Designing a nanobody against a DUF7673 domain

A histidine at the end of a helix is the landmark of this site on the target, a DUF7673 domain-containing protein from Burkholderiaceae. Beside it lie a short loop and a hydrophobic stretch near the N-terminus. Every structure here is a computational prediction, and every outcome is calculated from the modelled interface, not measured.

Target sequence: MQQQLMLTSEREALSRLLEFAMHRHSHQASRVANFLLAWWDPEKYGRFDLLDAWALDEGIRKDMVTVFDLVSHIASYPDTLGYKEQFLSLVRHHRHGVSE

Starting nanobody (VHH): QVQLVESGGGLVRPGGSLRLSCAASGSTSGIVSMGWYRQAPGKQRELVARISRGGSAKYADSVKGRFTISRDNAKNAVYLQMNSLKPEDTAVYYCNASVYRGGPEQYWGQGTQVTVSS

Backbone model:
């Protein structure tokens, strides 16, 4: 488990996004899931539409910026960082919203 | 492959300073970021500071204002200037390179001991 590769602030931001998306069916939760799953496997789970940022609350956008910065600095997938179960939960909850 | 060689560790009194160096060699064009991690006895390894190829630095809260990470792209080297050292900074410090080349990889140095003691 490689969560130690992240700053505490990065772990907290990712956890807030996961908690938000894992327990909701709202449009914002779906957009957060699209963002996170695009990191894991965009071919399998879809991509994130950058313009969806216009429809996200400020707190969510700030956490997404933190996670995007993390992804840009660390070459690791969420499952190797120790988040496999949480990301599988996103798939189960949101995989019906395919974007083409 | 990337090789990382660390230097600059040692014994220092509280309030003192040390500068760690890490030189990267090999297939360095794929390095996305480099950083310093530390592991104290009985504790998990933790991120201390990370710097991107473009020079954007991030720090653990416990070292902000005391430590500075910097990078020399021409030499493929990173440095950690550690000021105002405390006994809690005692640990083995490891250099890390995050690399993307066909897939994601992490490379680690051998570690250098930093001991802060009276």
């Amino acid at each position: 488990m490689q969560q130690q590769l992240m700053l505490t602030s990065e772990r907290e931001a990712l956890s807030r996004l996961l908690e938000f998306a894992m327990h909701r069916h709202s449009h914002q939760a779906s957009r957060v899931a699209n963002f996170l799953l695009a990191w894991w496997d965009p071919e399998k789970y879809g991509r994130f539409d950058l313009l969806d940022a216009w429809a996200l609350d400020e707190g969510i956008r700030k956490d997404m910026v933190t996670v995007f910065d993390l992804v840009s600095h660390i070459a690791s997938y969420p499952d190797t960082l120790g988040y496999k179960e949480q990301f599988l939960s996103l798939v189960r909850h949101h995989r019906h919203g395919v974007s083409e | 492959q990337v090789q990382l060689v660390e230097s600059g560790g040692g014994l220092v009194r509280p309030g003192g300073s040390l500068r760690l160096s890490c030189a990267a060699s090999g297939s360095t064009s794929g390095i996305v970021s480099m950083g310093w991690y530390r592991q104290a006895p009985g504790k998990q390894r933790e991120l201390v500071a990370r710097i991107s190829r473009g020079g954007s630095a991030k720090y653990a809260d416990s070292v902000k204002g005391r430590f500075t990470i910097s990078r020399d792209n021409a030499k493929n080297a990173v440095y950690l200037q550690m000021n105002s050292l405390k006994p809690e900074d005692t640990a083995v410090y490891y250099c890390n390179a995050s690399v993307y080349r066909g897939g994601p990889e992490q490379y680690w140095g051998q570690g250098t001991q930093v001991t802060v003691s009276s």

Residues are numbered sequentially along each chain, not by an antibody scheme. At the start, the binder's Val32 and Ser33 in CDR1 and Arg50 and Ser52 in CDR2 gather around target His73. CDR3 runs along target Ala75, Ser76 and Tyr77, while framework residues Tyr37, Leu47 and Trp108 meet target Leu5. Each round modifies the incumbent, the best design so far.

Round 1. V32A shortens a CDR1 valine that rests against target His73. The replacement is predicted to weaken binding, and Val32 stays. The variant cannot be placed reliably on the target, so its contacts are unknown, but alanine plausibly offers too little nonpolar surface to cover the histidine ring.

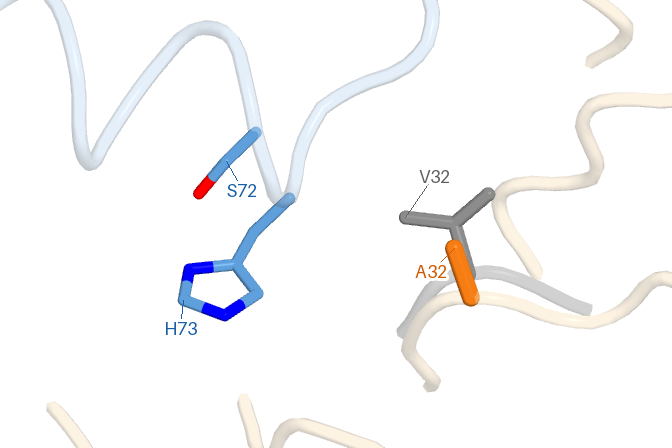
V32A beside target Ser72 and His73, with the old side chain in gray, the new one in orange and target residues in blue. Only one of the repeated predictions is pictured each time, with dashes for its possible hydrogen bonds; the description keeps to bonds found in a majority of the models.

Round 2. S52T adds a methyl group to a CDR2 serine lying against target His73. Predicted binding is essentially unchanged, and the incumbent stands. Thr52 meets the same histidine, while binder Leu47 loses contact with target Leu5. The position appears to accept either small hydroxyl side chain.

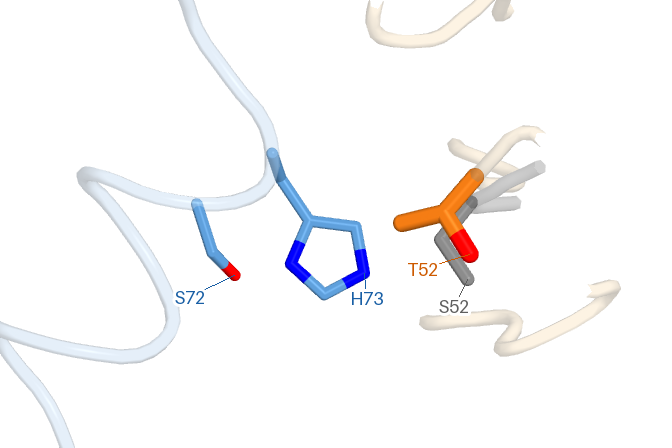
S52T near target Ser72 and His73.

Round 3. S52R, K58E and Y59L all alter CDR2. Ser52 contacts target His73, Lys58 lies along target Leu7 and forms a salt bridge with target Asp69, and Tyr59 grazes that leucine. Predicted affinity is much lower, and the set is dropped. No dependable binding mode emerges. A glutamate facing the aspartate could be repelled, though this cannot be separated from the other changes.

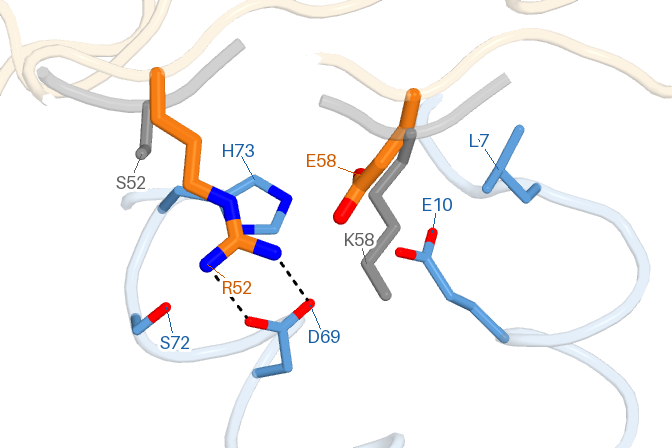
K58E and S52R with target Leu7, Glu10, Asp69 and His73.

Round 4. V99E puts a carboxylate in place of a CDR3 valine that only brushes target Ala75. This is expected to hurt, so valine remains. The variant's placement is uncertain, and so faint an original contact does not explain the loss.

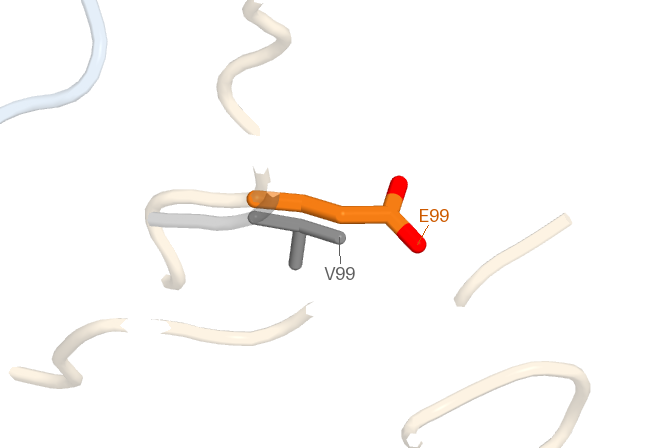
V99E, with no target residue near enough to be drawn.

Round 5. V32M, R50H and S52T change binder residues that surround target His73, with Arg50 also forming a salt bridge to target Glu10. Together they are predicted to destabilize the complex and are not kept. The model gives no trustworthy contacts. Since S52T alone is tolerated, suspicion falls on the longer methionine or the shorter, mostly neutral histidine.

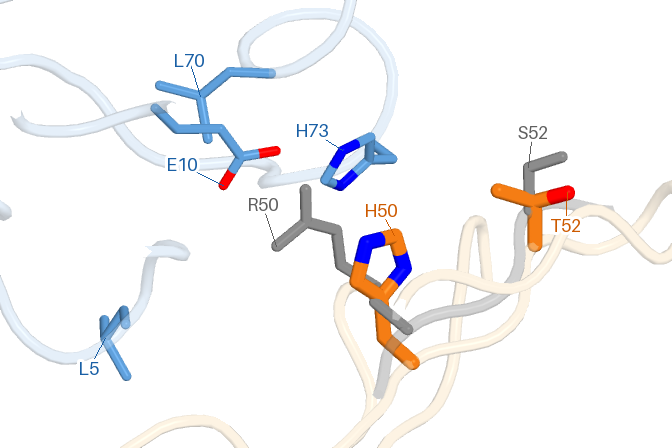
R50H and S52T among target Leu5, Glu10, Leu70 and His73.

Round 6. Y100F removes the hydroxyl from a CDR3 tyrosine at the edge of target Ala75. Predicted affinity stays about level, and the incumbent is retained. Phenylalanine makes the same glancing contact, suggesting that the hydroxyl contributes little.

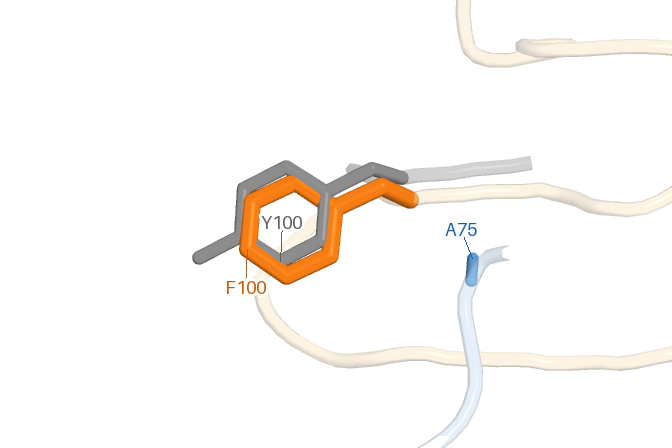
Y100F next to target Ala75.

Round 7. S52H, S56H and S98T enlarge three binder serines. Ser52 sits against target His73, Ser56 skims it, and Ser98 hydrogen-bonds to the backbone of target Ala75. Predicted binding is sharply reduced, and the serines stay. Crowding around the histidine or the backbone bond is possible, but no reliable structure is available to show it.

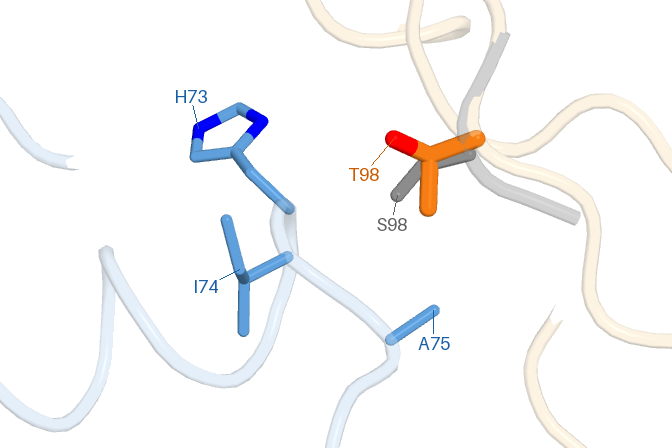
S98T beside target His73, Ile74 and Ala75.

Round 8. K58R exchanges one positive CDR2 side chain for another, where lysine contacts target Leu7 and pairs with target Asp69. The replacement is predicted to strengthen binding, and this variant becomes the incumbent. Arg58 keeps the salt bridge and also reaches target His73, lying against it and forming a hydrogen bond. Its broad, flat guanidinium group probably lets it serve both partners at once. Elsewhere, binder Arg50 trades its salt bridge to target Glu10 for contact with target Ile74, and binder Gln106 gains contact with target Leu5. Binder Leu47 loses that leucine and its backbone hydrogen bond to target Gln4.

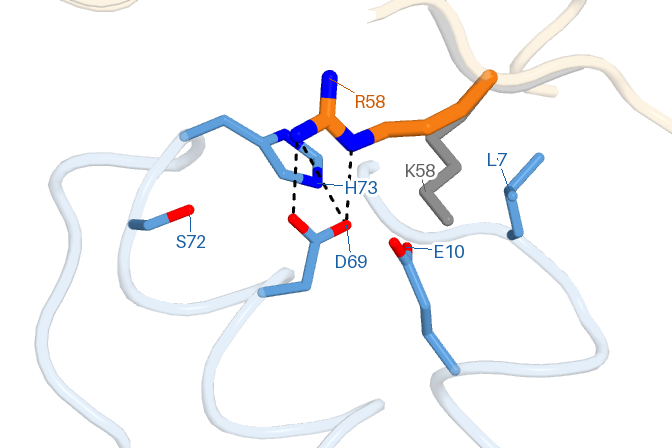
K58R with target Leu7, Glu10, Asp69 and His73.

Round 9. S33P, Y100H and E105Q span CDR1 and CDR3. Ser33 nestles against target His73 and hydrogen-bonds to its backbone, while Tyr100 and Glu105 scarcely reach target Ala75. The combination is expected to hurt badly and is discarded. Its bound arrangement is unresolved. Proline has neither a hydroxyl nor a backbone NH to donate, so loss of the Ser33 bond is one likely contributor.

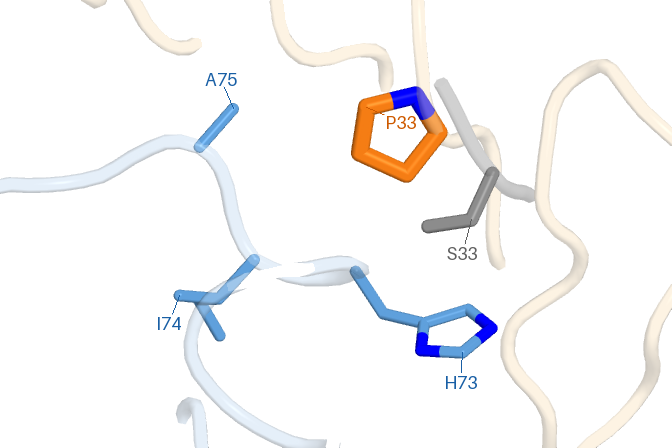
S33P near target His73, Ile74 and Ala75.

Round 10. V32L, S52T and Y100F come together. In the incumbent, Val32 contacts target His73, Ser52 now has no consistent partner, and Tyr100 grazes target Ala75. Predicted affinity is higher, and all three replacements join Arg58 in the new incumbent. Leu32 spans target His73 and Ala75, Thr52 rests on the histidine, and Phe100 remains peripheral. Fuller nonpolar coverage around the histidine is a reasonable explanation. S52T and Y100F are each neutral in the starting design, but V32L is never tested alone, so the gain belongs to the set.

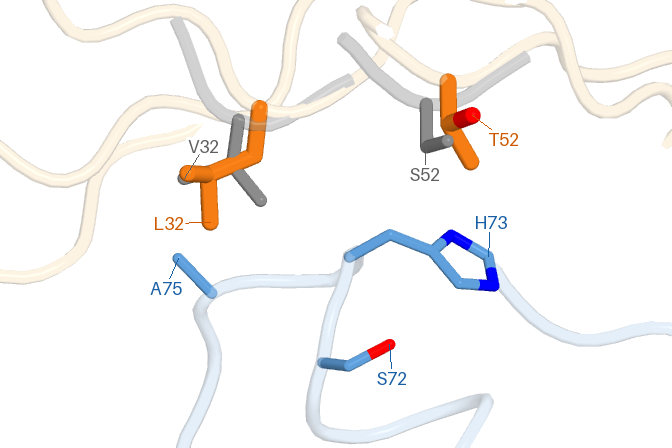
V32L and S52T around target Ser72, His73 and Ala75.

Round 11. S33N, P104I and Q106L alter residues along the helix end and loop. Binder Ser33 bonds to the backbone of target His73, Pro104 lies against target Ala75 and Tyr77, and Gln106 contacts target Leu5 while bonding to the backbone of target Ala75. The set is predicted to destabilize the complex greatly and is rejected. New contacts cannot be assigned with confidence. Leucine cannot reproduce glutamine's side-chain hydrogen bonding, and removing proline may loosen CDR3.

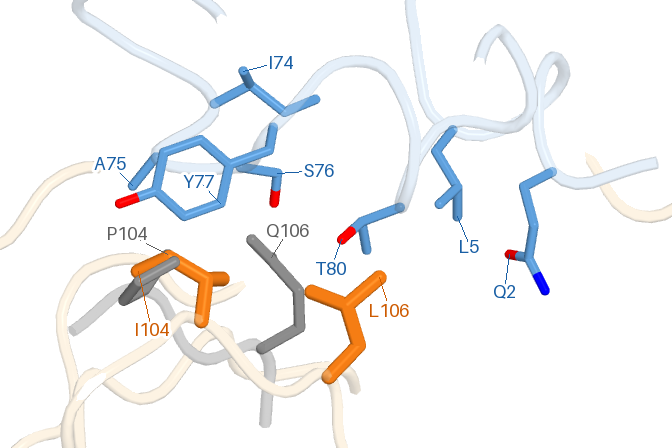
Q106L and P104I with target Leu5, Ala75, Ser76 and Tyr77.

Round 12. L32P, S33M and T52Y replace binder residues that all touch target His73. Leu32 also reaches target Ala75, and Ser33 bonds to the histidine's backbone. Predicted binding falls steeply, leaving the incumbent in place. The model settles on no convincing complex. Proline may distort CDR1, and methionine and tyrosine may overfill spaces that suit small residues.

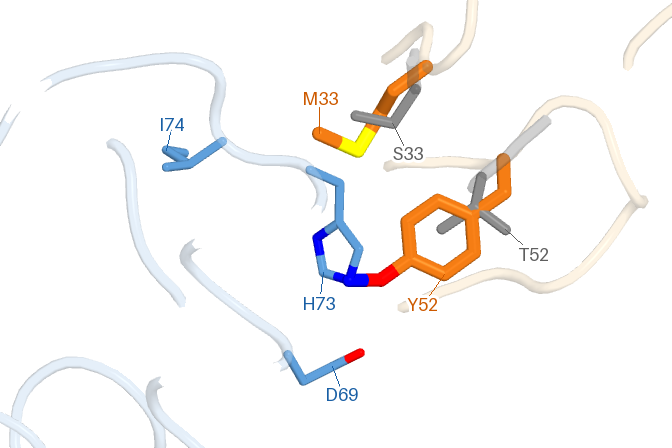
T52Y and S33M near target Asp69, His73 and Ile74.

Round 13. R50H, S98R and F100L involve CDR2 and CDR3. Arg50 leans on target Ile74, Ser98 bonds to the backbone of target Ala75, and Phe100 brushes that alanine. These replacements are predicted to weaken binding severely, and none is kept. The binding geometry is uncertain, but a long, charged arginine may fit poorly where serine approaches the target backbone.

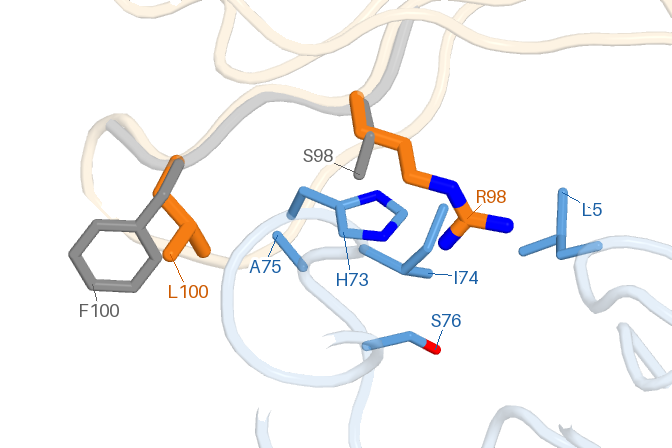
S98R and F100L, overlaid on the incumbent's pose, with target Leu5, His73, Ile74, Ala75 and Ser76.

Round 14. L32T, S33F and T52V again change the binder's rim around target His73, where Leu32 extends to target Ala75, Ser33 bonds to the histidine's backbone and Thr52 lies alongside. Predicted affinity is far lower, so the incumbent holds. Thr32 now makes a backbone bond to the histidine but loses leucine's nonpolar contacts. Phe33 presses on target His73 and Ile74, and Val52 still meets the histidine. Binder Arg50 switches from target Ile74 to Glu10, binder Pro104 gains target Ser76, and binder Arg58 loses its hold on the histidine. The new contacts apparently fail to repay those displaced.

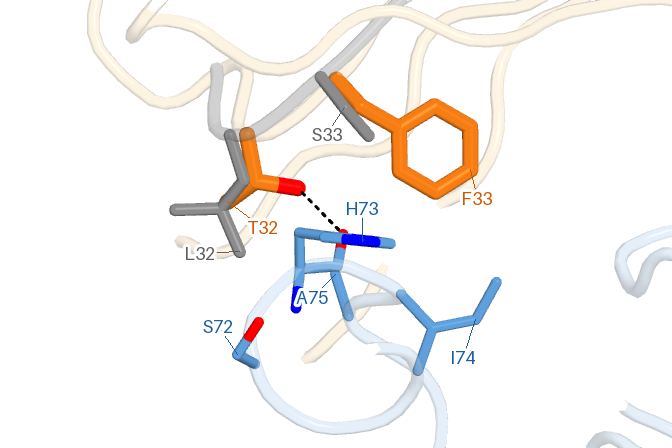
L32T and S33F beside target Ser72, His73, Ile74 and Ala75.

Round 15. L32V, S98N and Q106L each affect a partner of target Ala75. Binder Leu32 covers it and target His73, Ser98 and Gln106 bond to its backbone, and Gln106 also meets target Leu5. Predicted binding is greatly reduced, and the variant is set aside. Asn98 keeps the backbone bond and adds contact with target Ile74, but Val32 reaches only the histidine, and Leu106 merely skims target Leu5 and Ser76. Binder Arg58 again releases the histidine, and Arg50 moves from target Ile74 to Glu10. A looser grip on both loop and helix probably contributes.

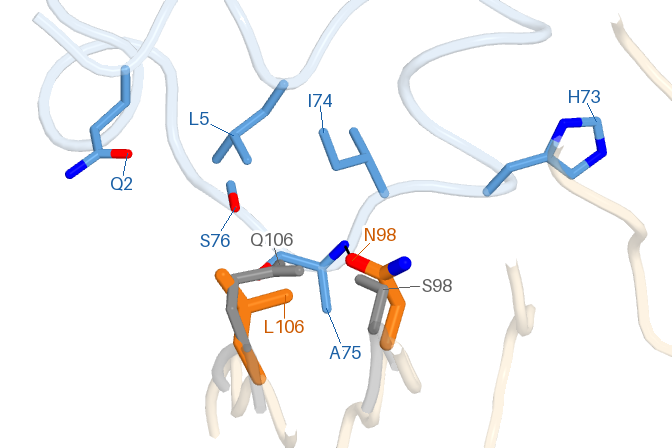
S98N and Q106L with target Leu5, Ile74, Ala75 and Ser76.

Round 16. L32Q, R50L and N96R place one replacement in each CDR. Leu32 contacts target His73 and Ala75, Arg50 contacts target Ile74, and Asn96 hardly reaches target Leu5. A large loss of affinity is predicted, and the incumbent remains. Leu50 lies against target His73 and Ile74, while Arg96 hydrogen-bonds to target Ser76 and the backbone of target Ile74. However, Gln32 only grazes the alanine, binder Ser33 no longer sits snugly on the histidine, and binder Gln106 loses target Leu5 and its bond to target Ala75. Added hydrogen bonds seem not to compensate for disturbed neighbours.

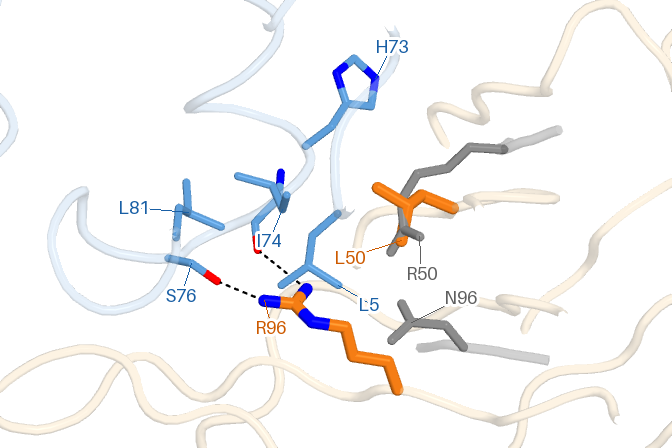
R50L and N96R among target Leu5, His73, Ile74 and Ser76.

Round 17. R101L removes a positive charge from a CDR3 position with no lasting target contact. Predicted binding is about the same, and the replacement is not carried forward. Leucine finds no partner either, as fits a position outside the interface.

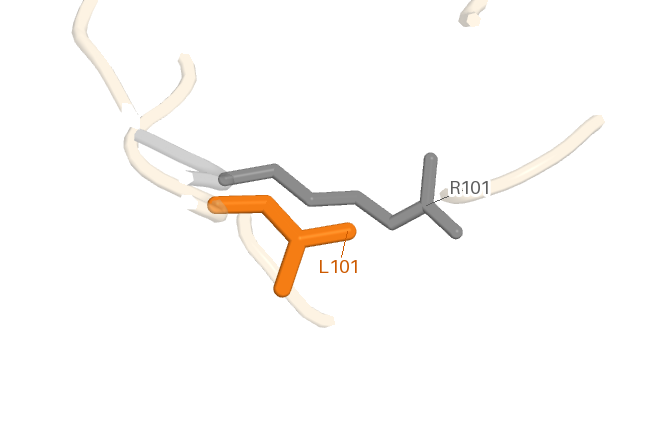
R101L, with no target residue within drawing distance.

Round 18. R58I, Y59W and V99M alter CDR2 and CDR3. Arg58 pairs with target Asp69, lies against target Leu7 and His73, and hydrogen-bonds to the latter. Tyr59 and Val99 lightly touch target Leu7 and Ala75, respectively. The combination is predicted to weaken binding greatly and is dropped. No secure placement is found. Isoleucine can supply neither arginine's charge nor its hydrogen bonds, a likely cost, although the other replacements may share the blame.

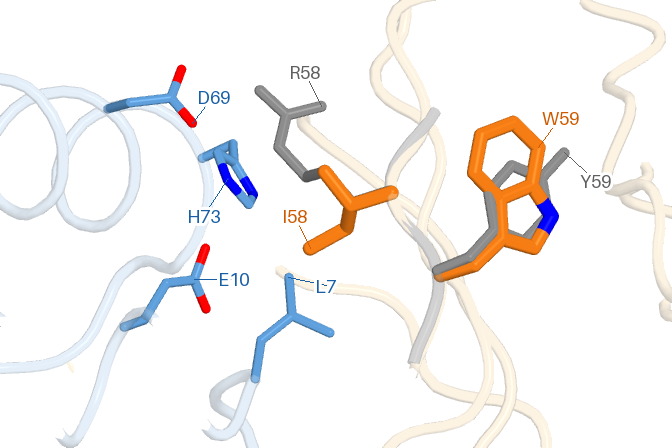
R58I and Y59W, overlaid on the incumbent's pose, with target Leu7, Glu10, Asp69 and His73.

The best design overall is the incumbent from round 10, carrying V32L, S52T, K58R and Y100F. Its predicted binding is much improved over the start, and its interface is modelled with moderate confidence.

Final nanobody: QVQLVESGGGLVRPGGSLRLSCAASGSTSGILSMGWYRQAPGKQRELVARITRGGSARYADSVKGRFTISRDNAKNAVYLQMNSLKPEDTAVYYCNASVFRGGPEQYWGQGTQVTVSS

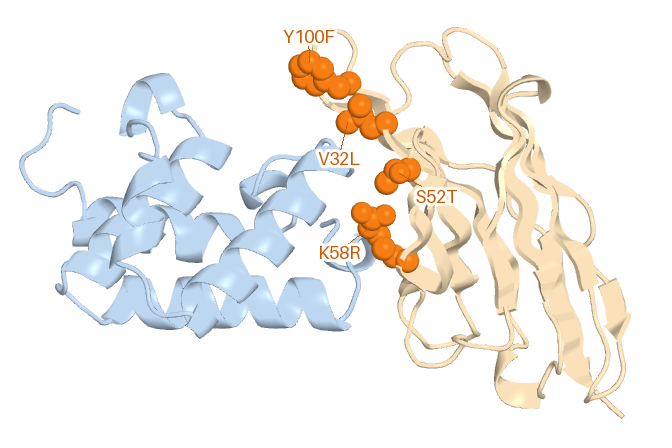
The whole final complex, with the target in pale blue, the binder in pale orange and side chains that differ from the start as orange spheres.

The predictions favor a binder that encloses target His73 and hydrogen-bonds to the backbone at and just beyond it. The clearest preference is for arginine at binder position 58, linking the histidine with target Asp69. Position 32 suits a branched hydrophobic residue, with leucine also reaching target Ala75. Small hydroxyl side chains complete the enclosure: serine at 33, and threonine or serine at 52.

Along the target loop, the favored design keeps binder Arg50 against target Ile74, Ser98 and Gln106 bonded to the backbone of target Ala75, and Pro104 against target Ala75 and Tyr77. Framework residues Tyr37, Leu47 and Trp108 cover the target's Leu5, Met6 and Leu7, though no round tests them. Binder positions 100 and 101 tolerate the single replacements tried.

The predictions argue against alanine at binder position 32 and glutamate at 99. On the less direct evidence of combined replacements, they also discourage removing the positive charge at 50 or 58, putting proline at 32 or 33, adding bulk at 33 or 98, placing large residues at 52, and exchanging Gln106 for leucine.